# Tuning a minibinder against an SD-repeat B domain-containing protein

The target, an SD-repeat containing protein B domain-containing protein from Pseudomonadota (possibly one domain of it): MKIIYGNIDKNGSIVSGSGDFTVENVGTGQYKVGFNQAFHLVPSVVGSQTDYDSSNQSPLDNIAFPFVETTGFSANVGGADGSFQNRSFSFIAIGE

The starting 67-residue minibinder: DDEEKEKLIRGLEMRLEPMEKGHPASFNIVVNEEDDDEAMQLLAEAFKALQGGPAALKAFIEKLKAS

Co-folded model of the target and the binder:
């Protein structure tokens, strides 16, 4: 079992984590996470927005993972209205 | 593996502190059903705990530390 985890700010900077991945903010509300060492099988990913200290965050704000691969995953974050917005998030990737 | 279990604990603990402060959270998950049964079962338990609120998450973290 292999685990990669991280806390990412709205600009794509790594706040904390397992230290074995990279992040790029590739568009508004769009992030690409790259694993330094790939999983053997496509991992499972769980995550949530973590937009702390912001009065703009709603319980309906969410994160989606449209692409998950052995080498990394993409994350889309945004507001309750479906808009893409740069917001912090955390994730846990679990696999082989 | 005790090292990977510690990483799971740390990842979950990063979520517990904001949840205890009442920060709103909506969790989403993508599951690879071809992973081994141990990883899938652990993921399902972690996701259920994350959705169960701060008390449920804390109880799951304590269970992991005790196992």

The site spans several target strands and nearby loops. Binder helix 1 lies along target Ile3, Tyr5 and Ile92, a binder strand pairs with target Val45 and Gly47, and helix 2 covers target Val46 and Ile94.

All structures and outcomes here are computational: a prediction, not an assay, decides each verdict. Each variant is made from, and compared with, the best design so far, the incumbent. Mutations are always in the binder.

## 1. N28Q + D35Q

Strand residue Asn28 pairs with target Gly47 and hydrogen-bonds to Ile63, while loop residue Asp35 only skims the target. Does N28Q + D35Q favour binding or disfavour it?

Result: Favours it, as predicted, and this becomes the incumbent. Gln28 keeps the pairing and hydrogen-bonds to target Asn62, while Gln35 bonds to the target's Val42 backbone. Longer amides may reach partners more easily, but neither mutation can be credited alone.

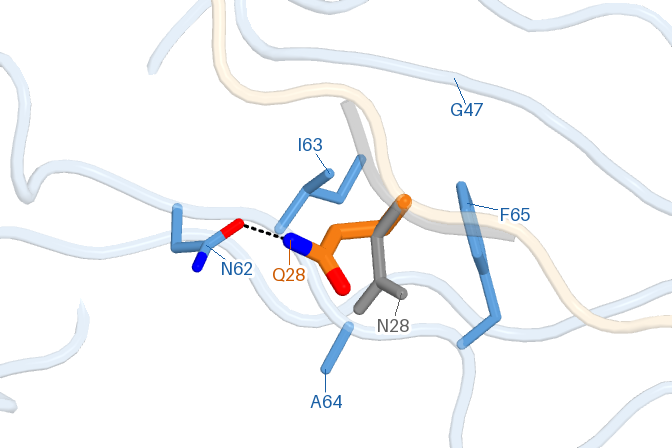
N28Q by target Gly47, Asn62 and Ile63, with the old side chain gray, the new one orange and target residues blue. In every panel, a dashed line is a polar contact in that particular model; the text counts only contacts that most of the models share.

## 2. V30S

Strand residue Val30 pairs with target Val45 and rests on Phe65 and Val68. Does V30S leave binding intact?

Result: Yes, predicted binding is essentially untouched, and the incumbent stays. Ser30 loses target Val68 but keeps Phe65 and the pairing, suggesting that the backbone matters most here.

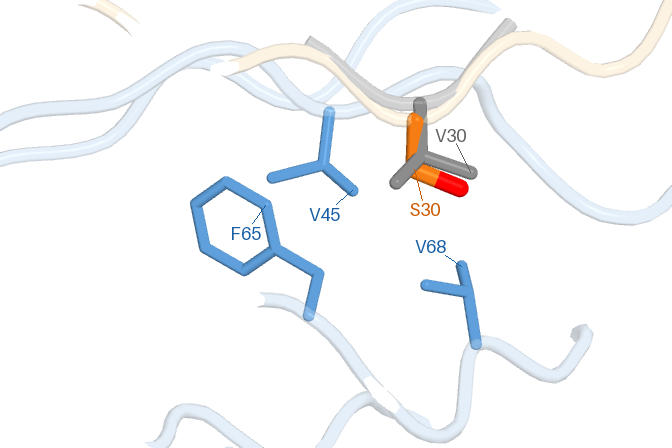
V30S by target Val45, Phe65 and Val68.

## 3. L8I + F47S

Leu8 in helix 1 contacts target Ile3, and Phe47 in helix 2 contacts target Val46. Is L8I + F47S better, worse or the same as the incumbent?

Result: Far worse in the prediction, with no reliable bound arrangement. Branching near the helix backbone or losing a large hydrophobic ring could each be responsible.

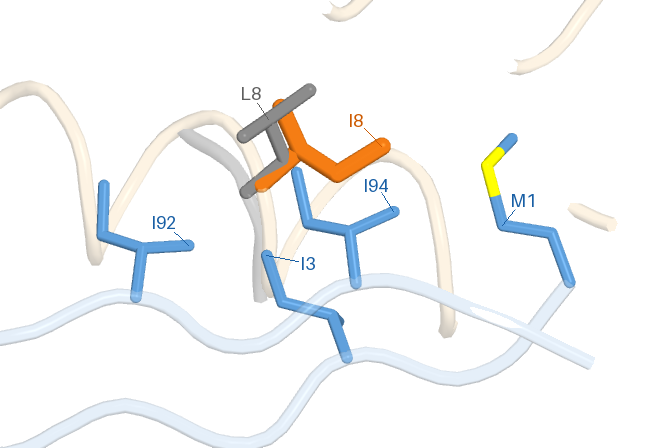
L8I by target Ile3, Ile92 and Ile94.

## 4. L12I

Leu12 in helix 1 rests against target Ile92. Judge L12I: does binding drop?

Result: Yes, predicted binding drops sharply. Ile12 only grazes target Ile92. Isoleucine is just as hydrophobic but branches closer to the backbone, so shape seems to matter.

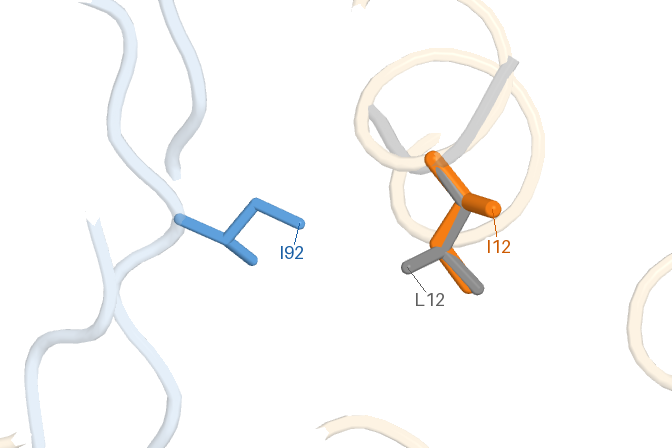
L12I by target Ile92.

## 5. P18K

Pro18 in helix 1 leans on target Tyr52. Does P18K favour binding or disfavour it?

Result: The prediction disfavours it. Lys18 touches target Thr50 and hydrogen-bonds to Tyr52, but binder Arg15 loses its own bond to that tyrosine. A flexible lysine may be a poor trade for rigid proline.

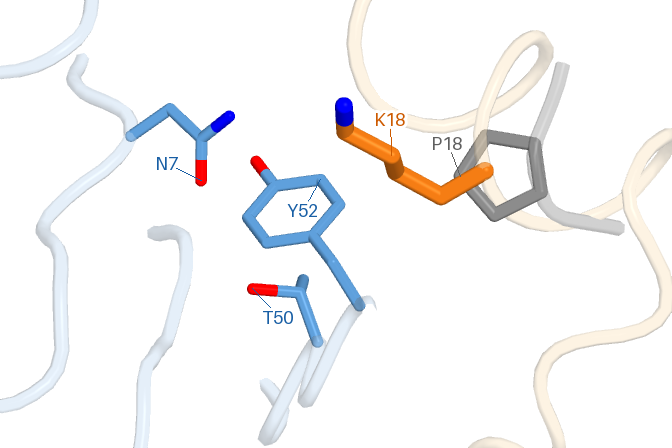
P18K by target Thr50 and Tyr52.

## 6. E34F

Loop residue Glu34 only brushes target Leu41 and Glu96. Does E34F leave binding intact?

Result: No, it badly impairs predicted binding. Phe34 makes almost no contact, which explains little. Elsewhere, binder Arg15 and Pro18 lose target Tyr52, and Gln35 loses its bond to target Val42, hinting at a wider shift.

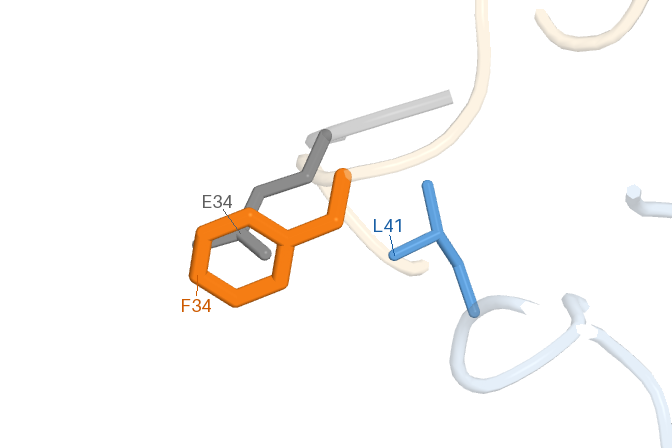
E34F by target Leu41.

## 7. L12R

Leu12 makes a hydrophobic contact with target Ile92. Is L12R better, worse or the same for binding?

Result: Far worse by prediction, and the binder cannot be placed with confidence. A long, charged side chain probably suits this nonpolar spot poorly.

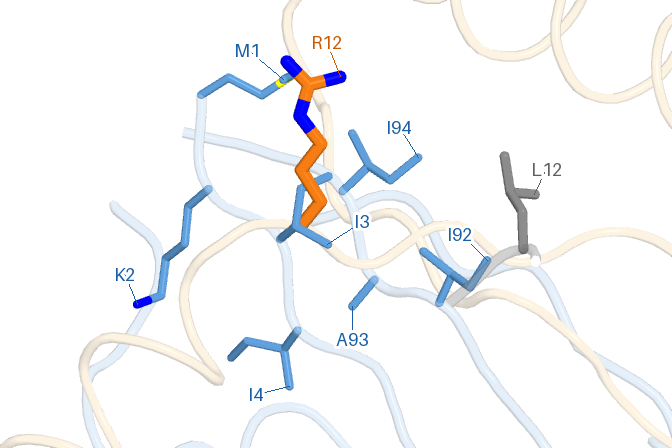
L12R laid onto the earlier design's pose, by target Ile3, Ile92 and Ile94.

## 8. L12V

Leu12 again starts out against target Ile92. Judge L12V: does binding drop?

Result: Yes, predicted binding falls steeply, and no dependable complex emerges. Valine branches early like isoleucine and is smaller still, so it probably cannot fill leucine's place.

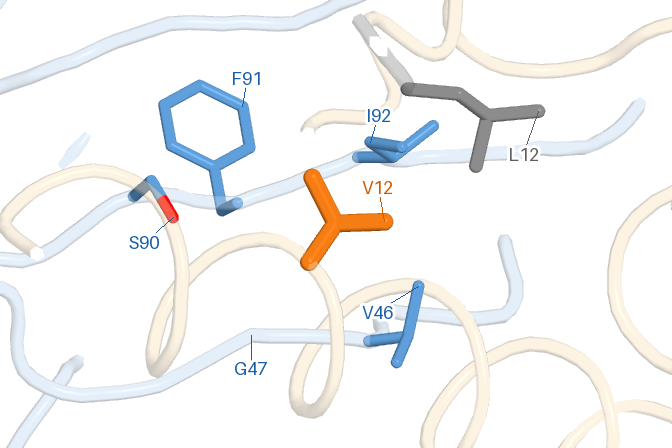
L12V laid onto the earlier design's pose, by target Val46, Ser90 and Ile92.

## 9. Q35I

Gln35 hydrogen-bonds to the backbone of target Val42 and touches Gly95. Does Q35I favour binding or disfavour it?

Result: Disfavours it, computationally. Ile35 merely skims target Glu96, and binder Asp36 loses a backbone bond to that residue. Exposed target backbone likely needs a polar partner, which isoleucine's side chain cannot be.

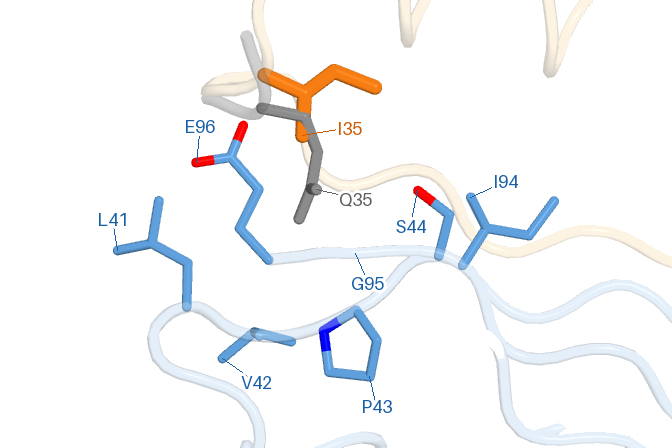
Q35I by target Val42, Gly95 and Glu96.

## 10. L12M + E34R

Leu12 contacts target Ile92, while Glu34 lies loosely by target Leu41 and Glu96. Does L12M + E34R leave binding intact?

Result: No, it impairs predicted binding. Met12 keeps target Ile92, Arg34 hardly reaches Leu41, and binder Gln35 switches its bond from target Val42 to Ser44. Flexible methionine may partly mimic leucine, but the two mutations' effects cannot be separated.

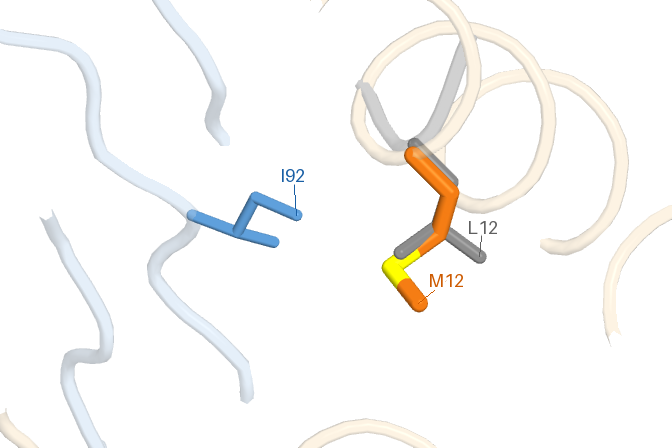
L12M by target Ile92.

## 11. E4D + D36Y

Glu4 in helix 1 touches target Met1 and Lys2 and bonds to the Ile3 backbone. Loop residue Asp36 makes a backbone bond to target Glu96, despite their like charges. Is E4D + D36Y better, worse or the same?

Result: Far worse as modelled, with no trustworthy placement. Aspartate may be too short for the bond, or tyrosine may disturb the loop.

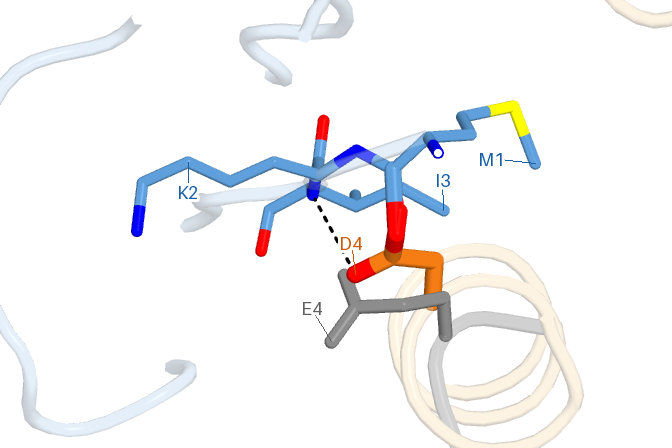
E4D by target Met1, Lys2 and Ile3.

## 12. K7F

Lys7 in helix 1 lies along target Ile3, Tyr5 and Ser18 and forms a salt bridge with Asp20. Judge K7F: does binding drop?

Result: Yes, predicted binding drops heavily. Phe7 keeps the packing but not the salt bridge, so the charge probably matters. Binder Gln35 also loses its bond to target Val42.

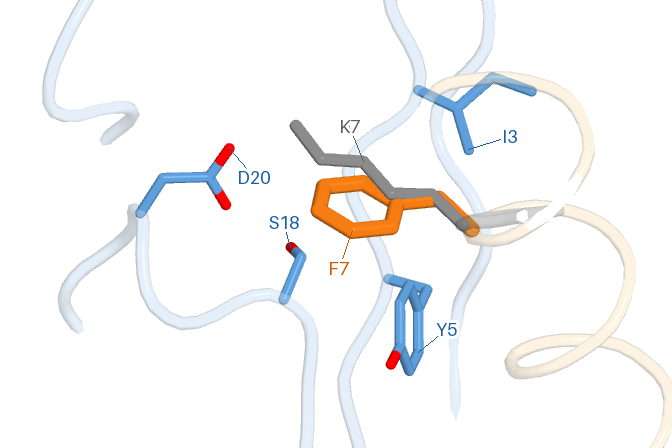
K7F by target Ile3, Tyr5, Ser18 and Asp20.

## 13. S26N

Loop residue Ser26 sits near target Pro59, Asp61 and Asn62, scarcely touching them. Does S26N favour binding or disfavour it?

Result: The prediction favours it, making this the incumbent. Asn26 hydrogen-bonds to the backbone of target Pro59 and Asp61 and rests on Asn62. Its amide seems to span a gap that serine leaves open.

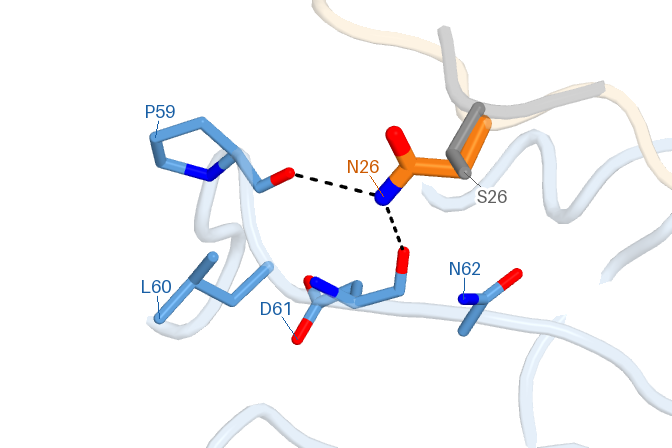
S26N by target Pro59, Asp61 and Asn62.

## 14. L43M

Leu43 in helix 2 contacts target Ser44 and Ile94. Does L43M leave binding intact?

Result: Yes, and predicted binding improves, so the mutation is kept. Met43 retains both contacts and adds target Val45 and Val46. Its longer, unbranched chain probably fits this largely hydrophobic surface more fully.

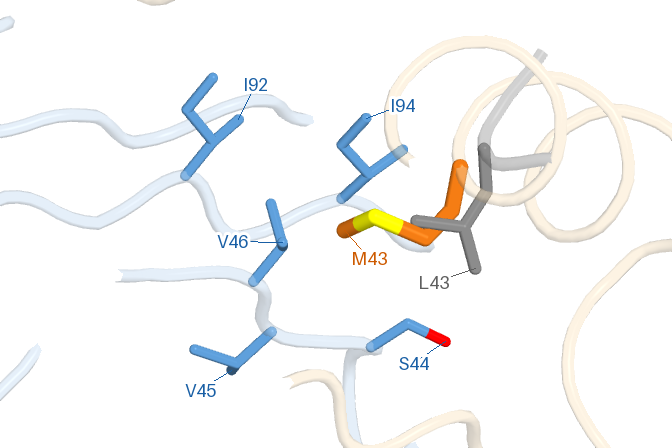
L43M by target Ser44, Val45, Val46 and Ile94.

## 15. A39V

Ala39 in helix 2 sits against target Gly95. Is A39V better, worse or the same as the incumbent?

Result: Worse, by prediction. Val39 touches target Met1, Ile94 and Glu96 instead, while binder Leu42 loses target Ile94. The extra bulk may disturb a close fit.

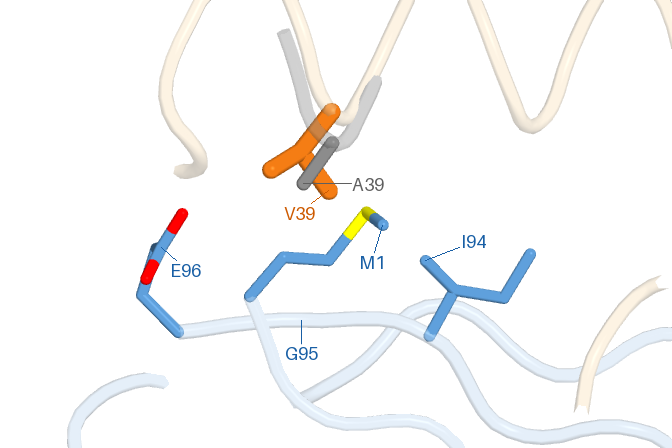
A39V by target Met1, Ile94, Gly95 and Glu96.

## 16. Q35I + L42I

Gln35 now bonds to the backbone of target Leu41, Val42 and Glu96. Leu42 in helix 2 contacts target Met1 and Ile94. Judge Q35I + L42I: does binding drop?

Result: Yes, predicted binding drops. Ile35 loses those bonds, and Ile42 keeps only target Met1. Q35I alone was unfavourable earlier, so the cost of L42I is uncertain.

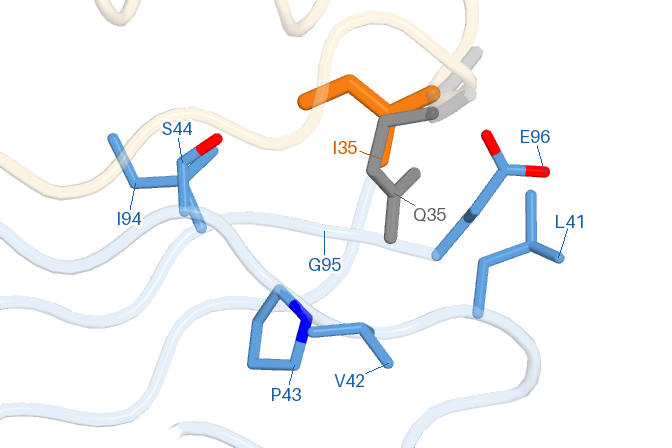
Q35I by target Leu41, Val42 and Glu96.

## 17. I29F + Q35M

Strand residue Ile29 rests on target Val46, and Gln35 bonds to the target backbone at Leu41, Val42 and Glu96. Does I29F + Q35M favour binding or disfavour it?

Result: Disfavours it in the model. Phe29 still contacts target Val46, but Met35 makes none of glutamine's bonds. This fits a need for polarity at 35, though the new ring could also contribute.

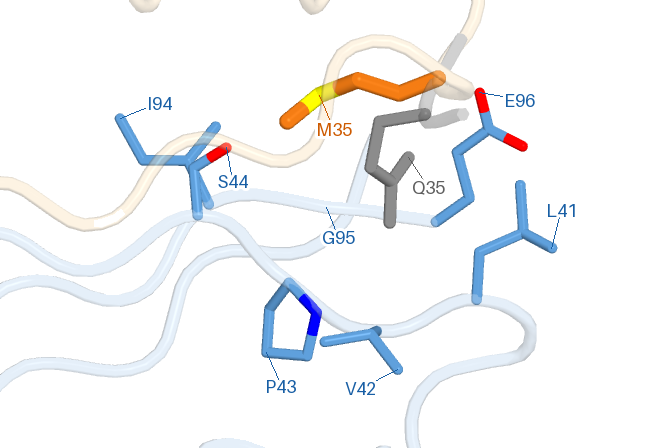
Q35M by target Leu41, Val42 and Glu96.

## 18. L8R

Leu8 lies against target Ile3 and Ile92. Does L8R leave binding intact?

Result: No, predicted binding suffers severely, and no convincing complex forms. Burying a charge against two isoleucines is probably too costly.

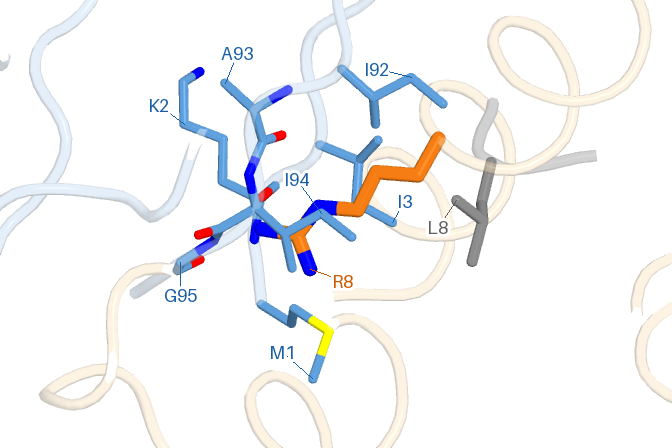
L8R laid onto the earlier design's pose, by target Ile3, Ile92 and Ile94.

## The final design

The overall best is variant 14, carrying S26N + N28Q + D35Q + L43M. It has a confidently modelled interface and is predicted to bind far better than the start.

Its sequence: DDEEKEKLIRGLEMRLEPMEKGHPANFQIVVNEEQDDEAMQLMAEAFKALQGGPAALKAFIEKLKAS

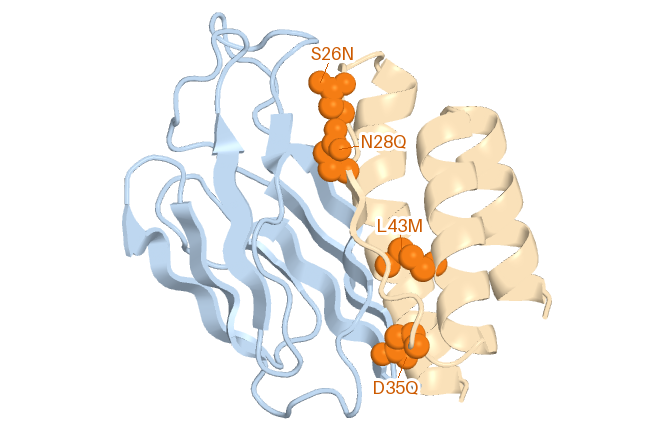
The final complex, target pale blue and binder pale orange, with side chains that differ from the start as orange spheres.

## What this target wants

The predictions favour hydrophobic side chains of the proper shape over the target's strands: leucines at binder positions 8 and 12 against target Ile3 and Ile92, and methionine at 43 across target Val45, Val46 and Ile94. Binder positions 28 and 30 supply backbone pairing, and 30 tolerates serine.

Around this core they favour polar partners: Lys7 for target Asp20, Asn26 for the backbone at target Pro59 and Asp61, and Gln35 for the backbone around target Val42. Gln28 reaches target Asn62, although its benefit is never isolated.

They argue against arginine at binder position 8 or 12, isoleucine or valine at 12, and nonpolar replacements at 7 or 35. They also prefer Pro18 to lysine, Ala39 to valine and Glu34 to phenylalanine, even though Glu34 hardly meets the target.